Changes to a minibinder against a Peptostreptococcus lipoyl-binding domain-containing protein

The target was a lipoyl-binding domain-containing protein from Peptostreptococcus, or possibly one domain of it.

Target sequence: MREKIKVPKVNDCCSVSKLHEWKVDLGESFKSGDVVCVIDNLSDKHSIKASKGGILVEKIIYENSIVEDSQIIGVFEVDPEDEGDDSNSPALEFVYKILSKIRKNDKQ

Starting binder sequence: SMSPAERAEEMRSKYMMARHIVLFVRRNMREGREITRAMTRNMVRRELRVYRNLRPYEDQIVQAAMIQVAAASQ

The two are predicted to dock like this:
Amino acid sequence: MREKIKVPKVNDCCSVSKLHEWKVDLGESFKSGDVVCVIDNLSDKHSIKASKGGILVEKIIYENSIVEDSQIIGVFEVDPEDEGDDSNSPALEFVYKILSKIRKNDKQ
Amino acid sequence: SMSPAERAEEMRSKYMMARHIVLFVRRNMREGREITRAMTRNMVRRELRVYRNLRPYEDQIVQAAMIQVAAASQ
Repeated sequence: MREKIKVPKVNDCCSVSKLHEWKVDLGESFKSGDVVCVIDNLSDKHSIKASKGGILVEKIIYENSIVEDSQIIGVFEVDPEDEGDDSNSPALEFVYKILSKIRKNDKQ
Repeated sequence: SMSPAERAEEMRSKYMMARHIVLFVRRNMREGREITRAMTRNMVRRELRVYRNLRPYEDQIVQAAMIQVAAASQ
């Protein structure tokens, strides 16, 4: 399940912010409440915290780019643990079973 | 040989890689995109920057992803 990361409402009106720093990289896992991104308006820096645990799968806006309130800046895939292990994803079980059979030095 | 802790970490990394494969396939099929082996290898290589302990298995992981692409196309 994919969820979008949006810039929270941090400006009084008619102002913009800058994406100061991504705190997570593509493919990096994080937990609910972790800081994933810092934005900088003209007054303060604001941390964007993850609403759920997951893995960052897309950076739509990169560091030093201008952003607005409610702008979508990235996409993450919700952590299987937050969805209840592997009970909701037969495809995940299928692929994990294949990967679990991978062994090193098996055929050398 | 691999310690119990290293083995547990490898299993955890494989679980996360399986999740990335499923998400990659689901996203591209939802968008109506054909999923080629080259696209799949690029995705796998990106994830292997994070999951370094899985780097020796790159080709096998790409193959597993292509198996999922085929299964999802049914």

The structures and effects on binding were a prediction model's presumably reasonable guesses, and none was measured.

The first change to the binder, A64D in helix 3, was predicted to be strongly deleterious. The alanine had rested against target I98 and L99, and with aspartate the model could not place the binder reliably. Burying a charge against those hydrocarbon side chains was probably too costly.

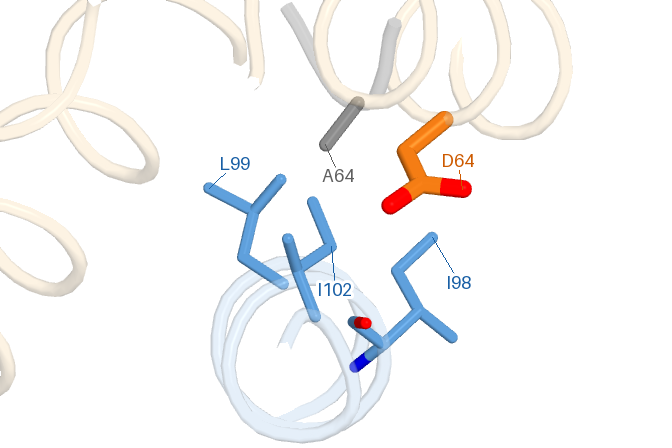
Binder A64D beside target I98, L99 and I102, with the old side chain gray, the new one orange and target residues blue. Only one of the repeated predictions is pictured each time, with dashes for its possible hydrogen bonds; only those that persist from model to model count as bonds in the text.

R46M, in helix 2, came out about neutral in the model. Neither side chain touched the target consistently. The binder shifted and its R19 lost a salt bridge to target E77, at little apparent cost. The starting design remained the baseline.

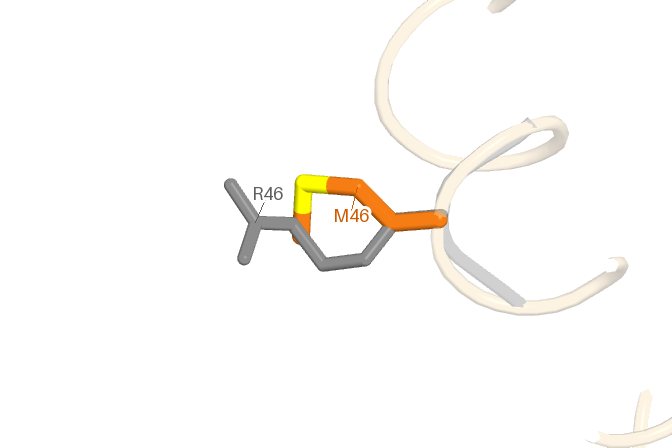
Binder R46M, with the old binder overlaid on the new pose and no target residue close enough to draw.

L23F+R27S+A71L was predicted to be beneficial and became the baseline. In helix 1, L23 had only grazed the target, whereas phenylalanine lay against target G54, I55 and E77 through P80. R27S removed a positive charge near target R2, and L71 in helix 3 packed against target F94. The pose shifted, bringing binder F24 onto target I55 and letting binder N28 hydrogen-bond to the target G27 backbone. Any of the three changes could have helped.

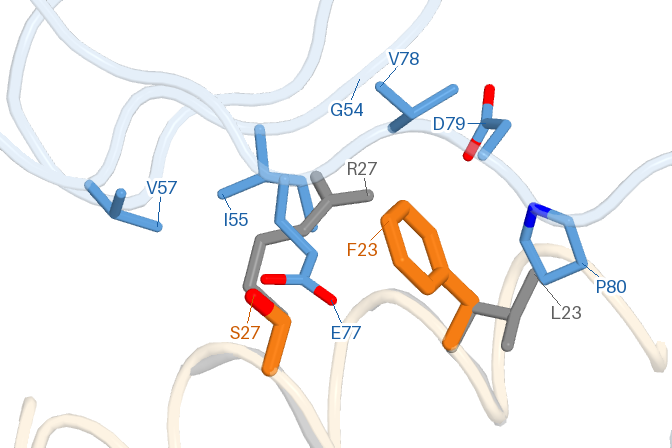
Binder L23F and R27S near target I55, V57 and E77 through P80, with the old binder overlaid on the new pose.

By the model, F23A+S27R+I67R was less likely to bind. Alanine gave up the broad aromatic contact, R27 only brushed target D82, and R67 in helix 3 put a charged side chain against hydrophobic target F94 and I98. The binder also moved, and these possible costs could not be separated.

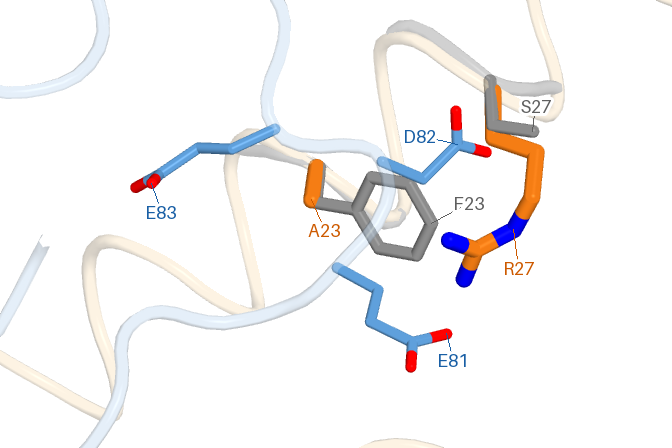
Binder F23A and S27R near target E81, D82 and E83, with the old binder overlaid on the new pose.

N42H, in helix 2, was predicted to be deleterious. Histidine made fuller contact with target E28 than asparagine had, while binder Y57 lost its contact with target R103. That exchange did not clearly explain the result.

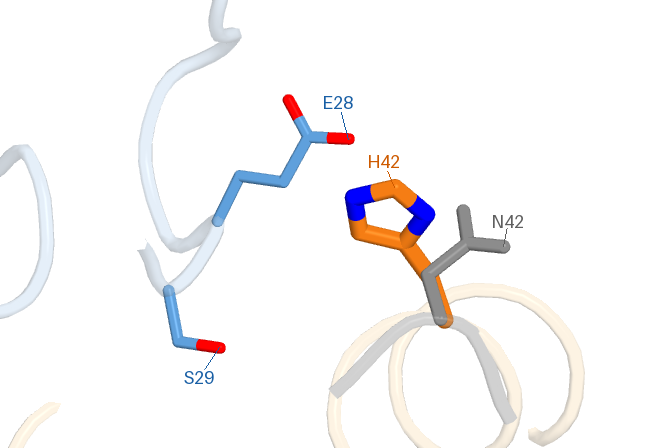
Binder N42H beside target E28 and S29.

R19K, in helix 1, made binding more likely in the model and was kept. Like arginine, lysine lay against target L92, but it added a hydrogen bond to the target E81 backbone and a salt bridge to target D86. Binder H20 also gained contact with target D79 and P80, and binder S27 hydrogen-bonded to target E77. With the charge unchanged, lysine's smaller tip perhaps fitted this acidic loop better.

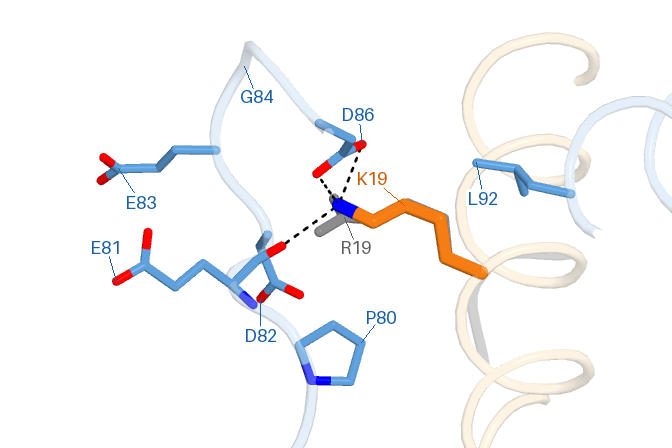
Binder R19K among target P80, E81, D86 and L92.

The charge reversal R49E, in helix 2, was predicted to be deleterious. Arginine had formed a salt bridge with target D34, whereas glutamate found no lasting partner and was presumably repelled. Binder R46 took over the bridge, apparently without making up the loss.

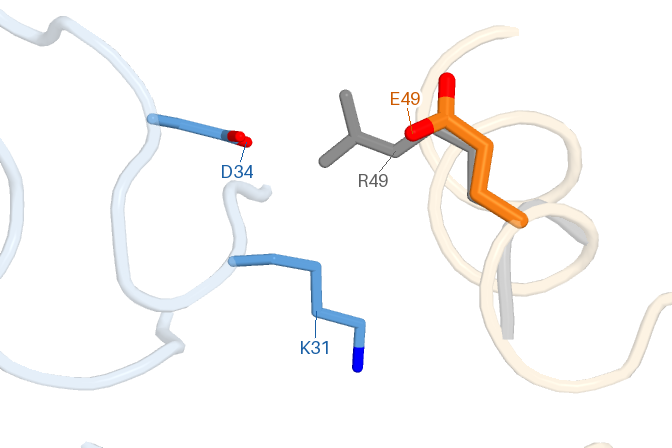
Binder R49E near target K31 and D34.

M11A, in helix 1, left predicted binding essentially unchanged. Both methionine and alanine only skimmed target Y96, so there was probably little to lose.

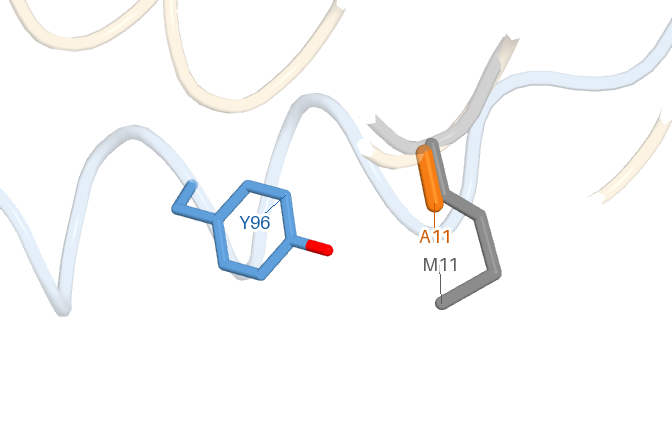
Binder M11A beside target Y96.

With R33N, in a binder loop, the model found binding far less likely. Arginine had lain along target L26 and G27, which the shorter asparagine scarcely reached, and binder S27 lost its hydrogen bond to target E77. The long side chain may have secured this edge of the interface.

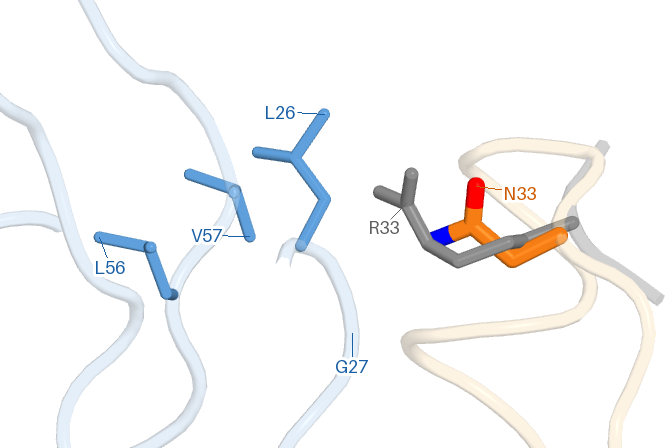
Binder R33N near target L26, G27, L56 and V57.

Y15F+M17N+R49K was predicted to be strongly deleterious, and no reliable pose emerged. In the baseline, binder Y15 had hydrogen-bonded to target D86, binder M17 had touched target L99, and binder R49 had paired with target D34. Removing the hydroxyl, putting a polar amide against leucine or shortening the basic side chain could each have contributed.

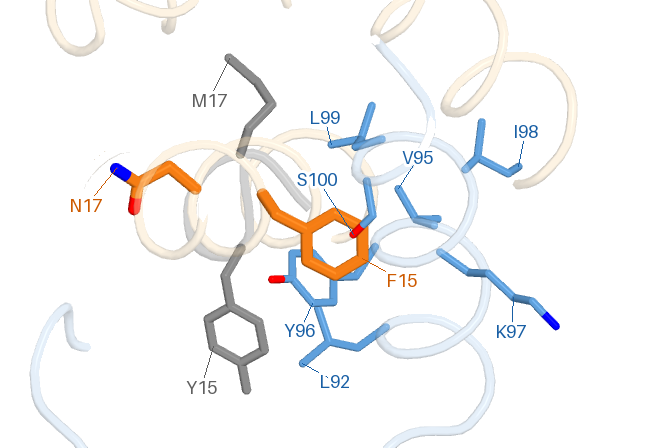
Binder Y15F and M17N near target L92, Y96 and L99, with the variant overlaid on the earlier pose.

E31L, in helix 1, was predicted to be beneficial and joined the baseline. It traded a salt bridge with target R2 for packing against target V57. Binder R33 gained a hydrogen bond to the target L26 backbone, although it left target G27 and binder S27 lost its bond to target E77. A hydrophobic contact here may have been worth more than an ion pair competing with water.

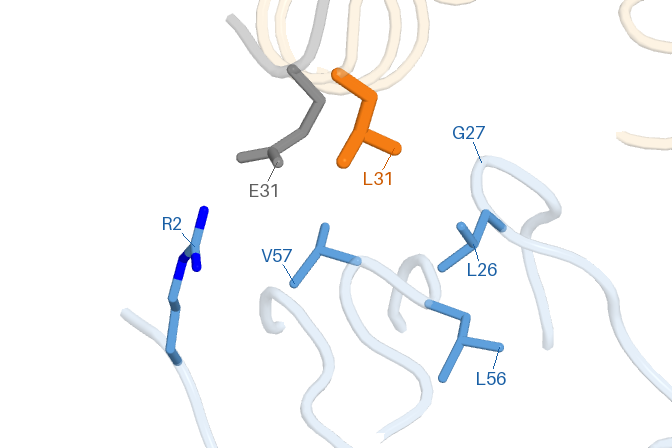
Binder E31L among target R2, L26, G27 and V57.

M11F was predicted to be roughly neutral and was not kept. The ring packed against target Y96, which methionine had hardly reached. Taken with the alanine variant, this suggested that size mattered little here.

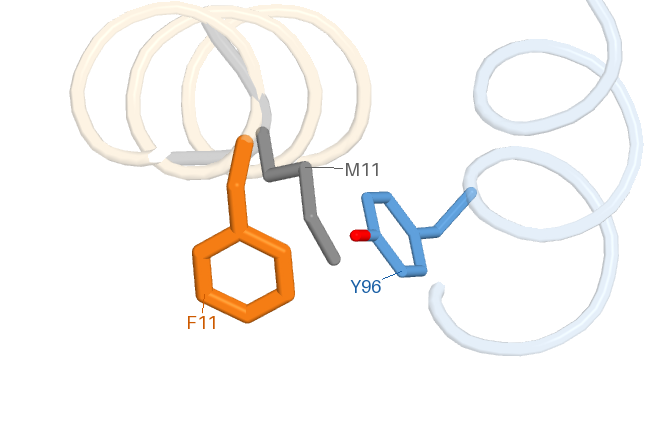
Binder M11F beside target Y96.

M43F, in helix 2, was about as likely to bind as the baseline, by the model. Phenylalanine turned a glancing contact with target S29 into a fuller one, but binder V22 and I61 lost contact with target V95 and L99, respectively. Gains and losses may have cancelled.

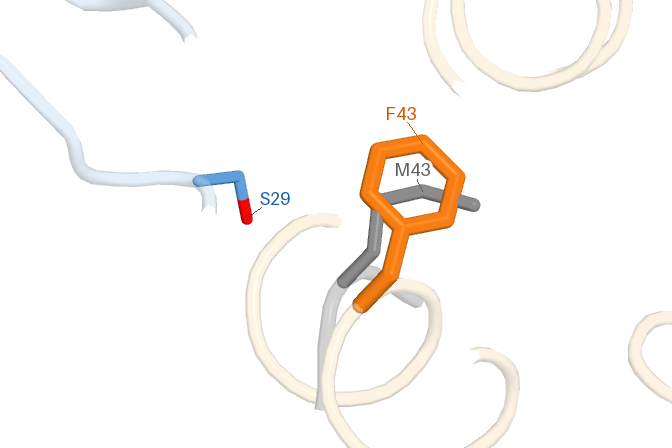
Binder M43F beside target S29.

R46N had no clear predicted effect. In this baseline, arginine touched target S29 and hydrogen-bonded to its backbone. Asparagine preserved that bond, which may have been enough, and its extra contacts with target S29 and K31 brought no evident gain.

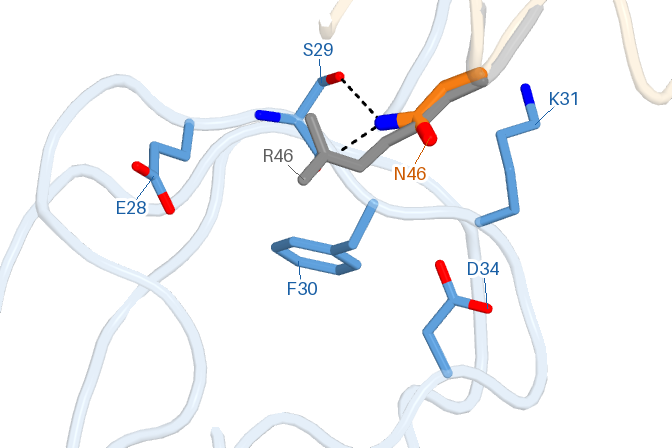
Binder R46N near target S29, K31 and D34.

The model judged Y15R+F23A+E47R far less likely to bind. Binder R15 formed a salt bridge with target D86 but lost tyrosine's contact with target L92, and position 47 in helix 2 switched its salt bridge from target K31 to D79. A23 only grazed target I55, which binder F24 no longer packed against. The new ion pairs seemingly could not replace the lost packing, though no single change could be blamed.

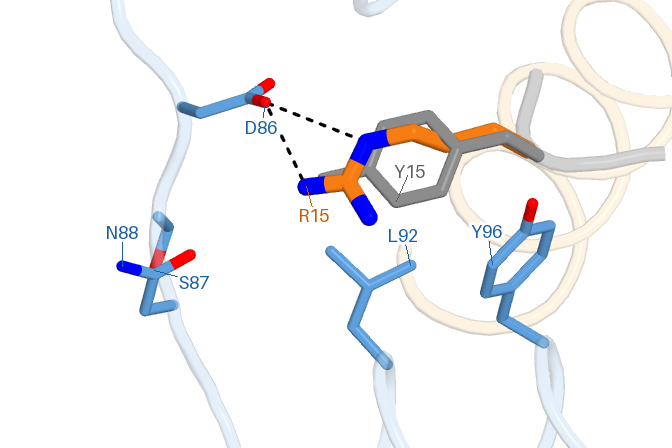
Binder Y15R near target D86, L92 and Y96.

F23L+S27K+E47D was predicted to be strongly deleterious. Leucine left the patch that phenylalanine had covered, K27 lost serine's contact with target I55, and D47 paired with target R2 instead of K31. The binder shifted and its H20 and N28 lost contacts too, suggesting that the changes together had unseated helix 1.

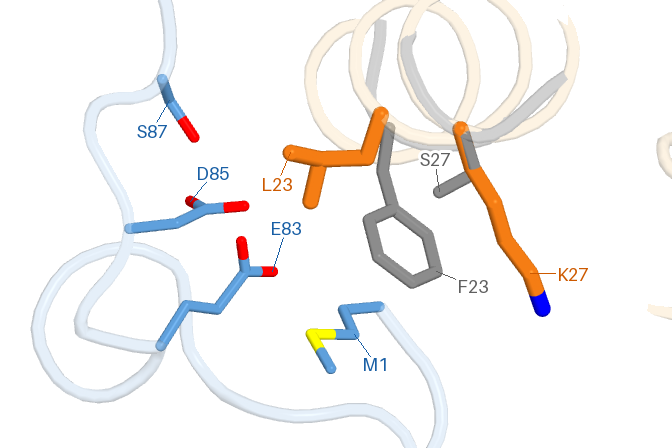
Binder F23L and S27K near target M1, E83, D85 and S87, with the old binder overlaid on the new pose.

K14L+Y15R+F23A made binding much less likely in the model, which found no dependable pose. Binder K14 had rested on target Y96 and L99 and hydrogen-bonded to the latter's backbone. Replacing it along with two aromatic residues probably removed too much of helix 1's support.

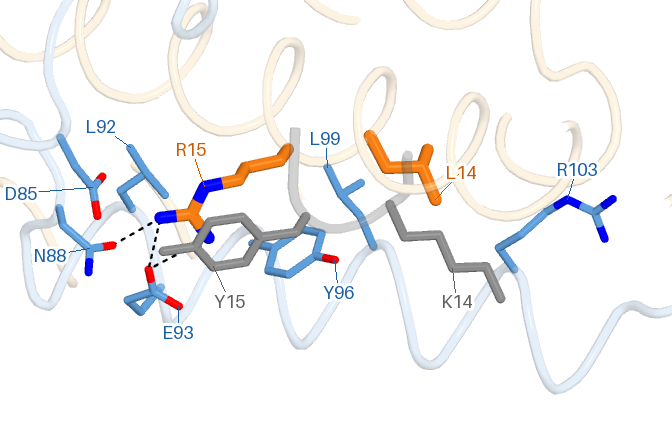
Binder K14L and Y15R near target L92, Y96 and L99.

R12Q, in helix 1, was predicted to be about neutral and was not kept. Neither arginine nor glutamine held a persistent contact with the target.

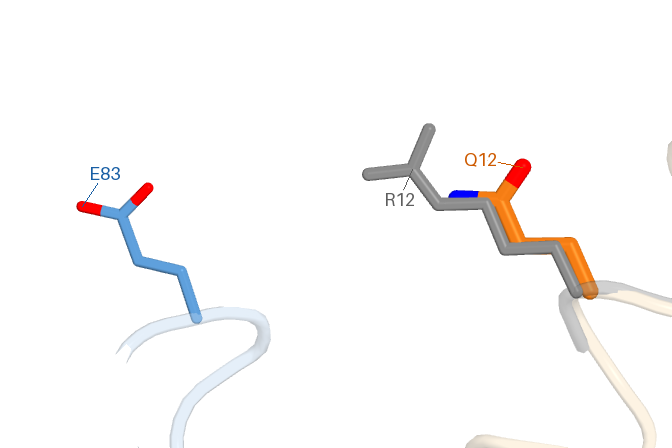
Binder R12Q near target E83.

The best design carried R19K+L23F+R27S+E31L+A71L. By the model, it was far more likely to bind than the start, and its interface was confidently predicted.

Final binder sequence: SMSPAERAEEMRSKYMMAKHIVFFVRSNMRLGREITRAMTRNMVRRELRVYRNLRPYEDQIVQAAMIQVALASQ

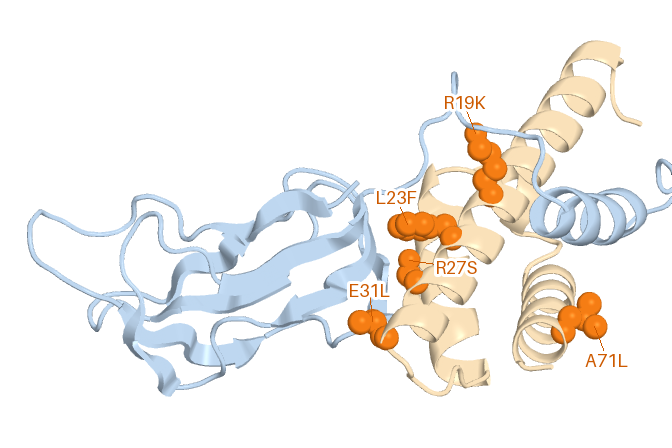
The whole final complex, with the target pale blue, the binder pale orange and side chains that differ from the start as orange spheres.

Overall, the predictions favored a binder that covered the hydrophobic face of the target helix from A91 to I102. Binder K14, Y15, M17, A18, I21 and V22 did so from helix 1, and I61, A64, I67 and L71 from helix 3, mostly with nonpolar side chains. A second patch, target I55 and E77 through P80, appeared to suit an aromatic ring at binder position 23. Every variant that removed F23 fared worse, although that position was never changed alone.

Around these patches, single changes favored lysine at binder position 19 beside the acidic loop, leucine at 31 against target V57, a long arginine at 33 beside target L26, and a positive charge at 49 opposite target D34. Binder positions 11, 12, 43 and 46 tolerated what was tried, and extra contacts there brought no predicted gain. The predictions argued against acidic residues at 49 or 64, asparagine at 33, histidine at 42, and combinations that stripped hydrophobic packing from helix 1, even when they added salt bridges.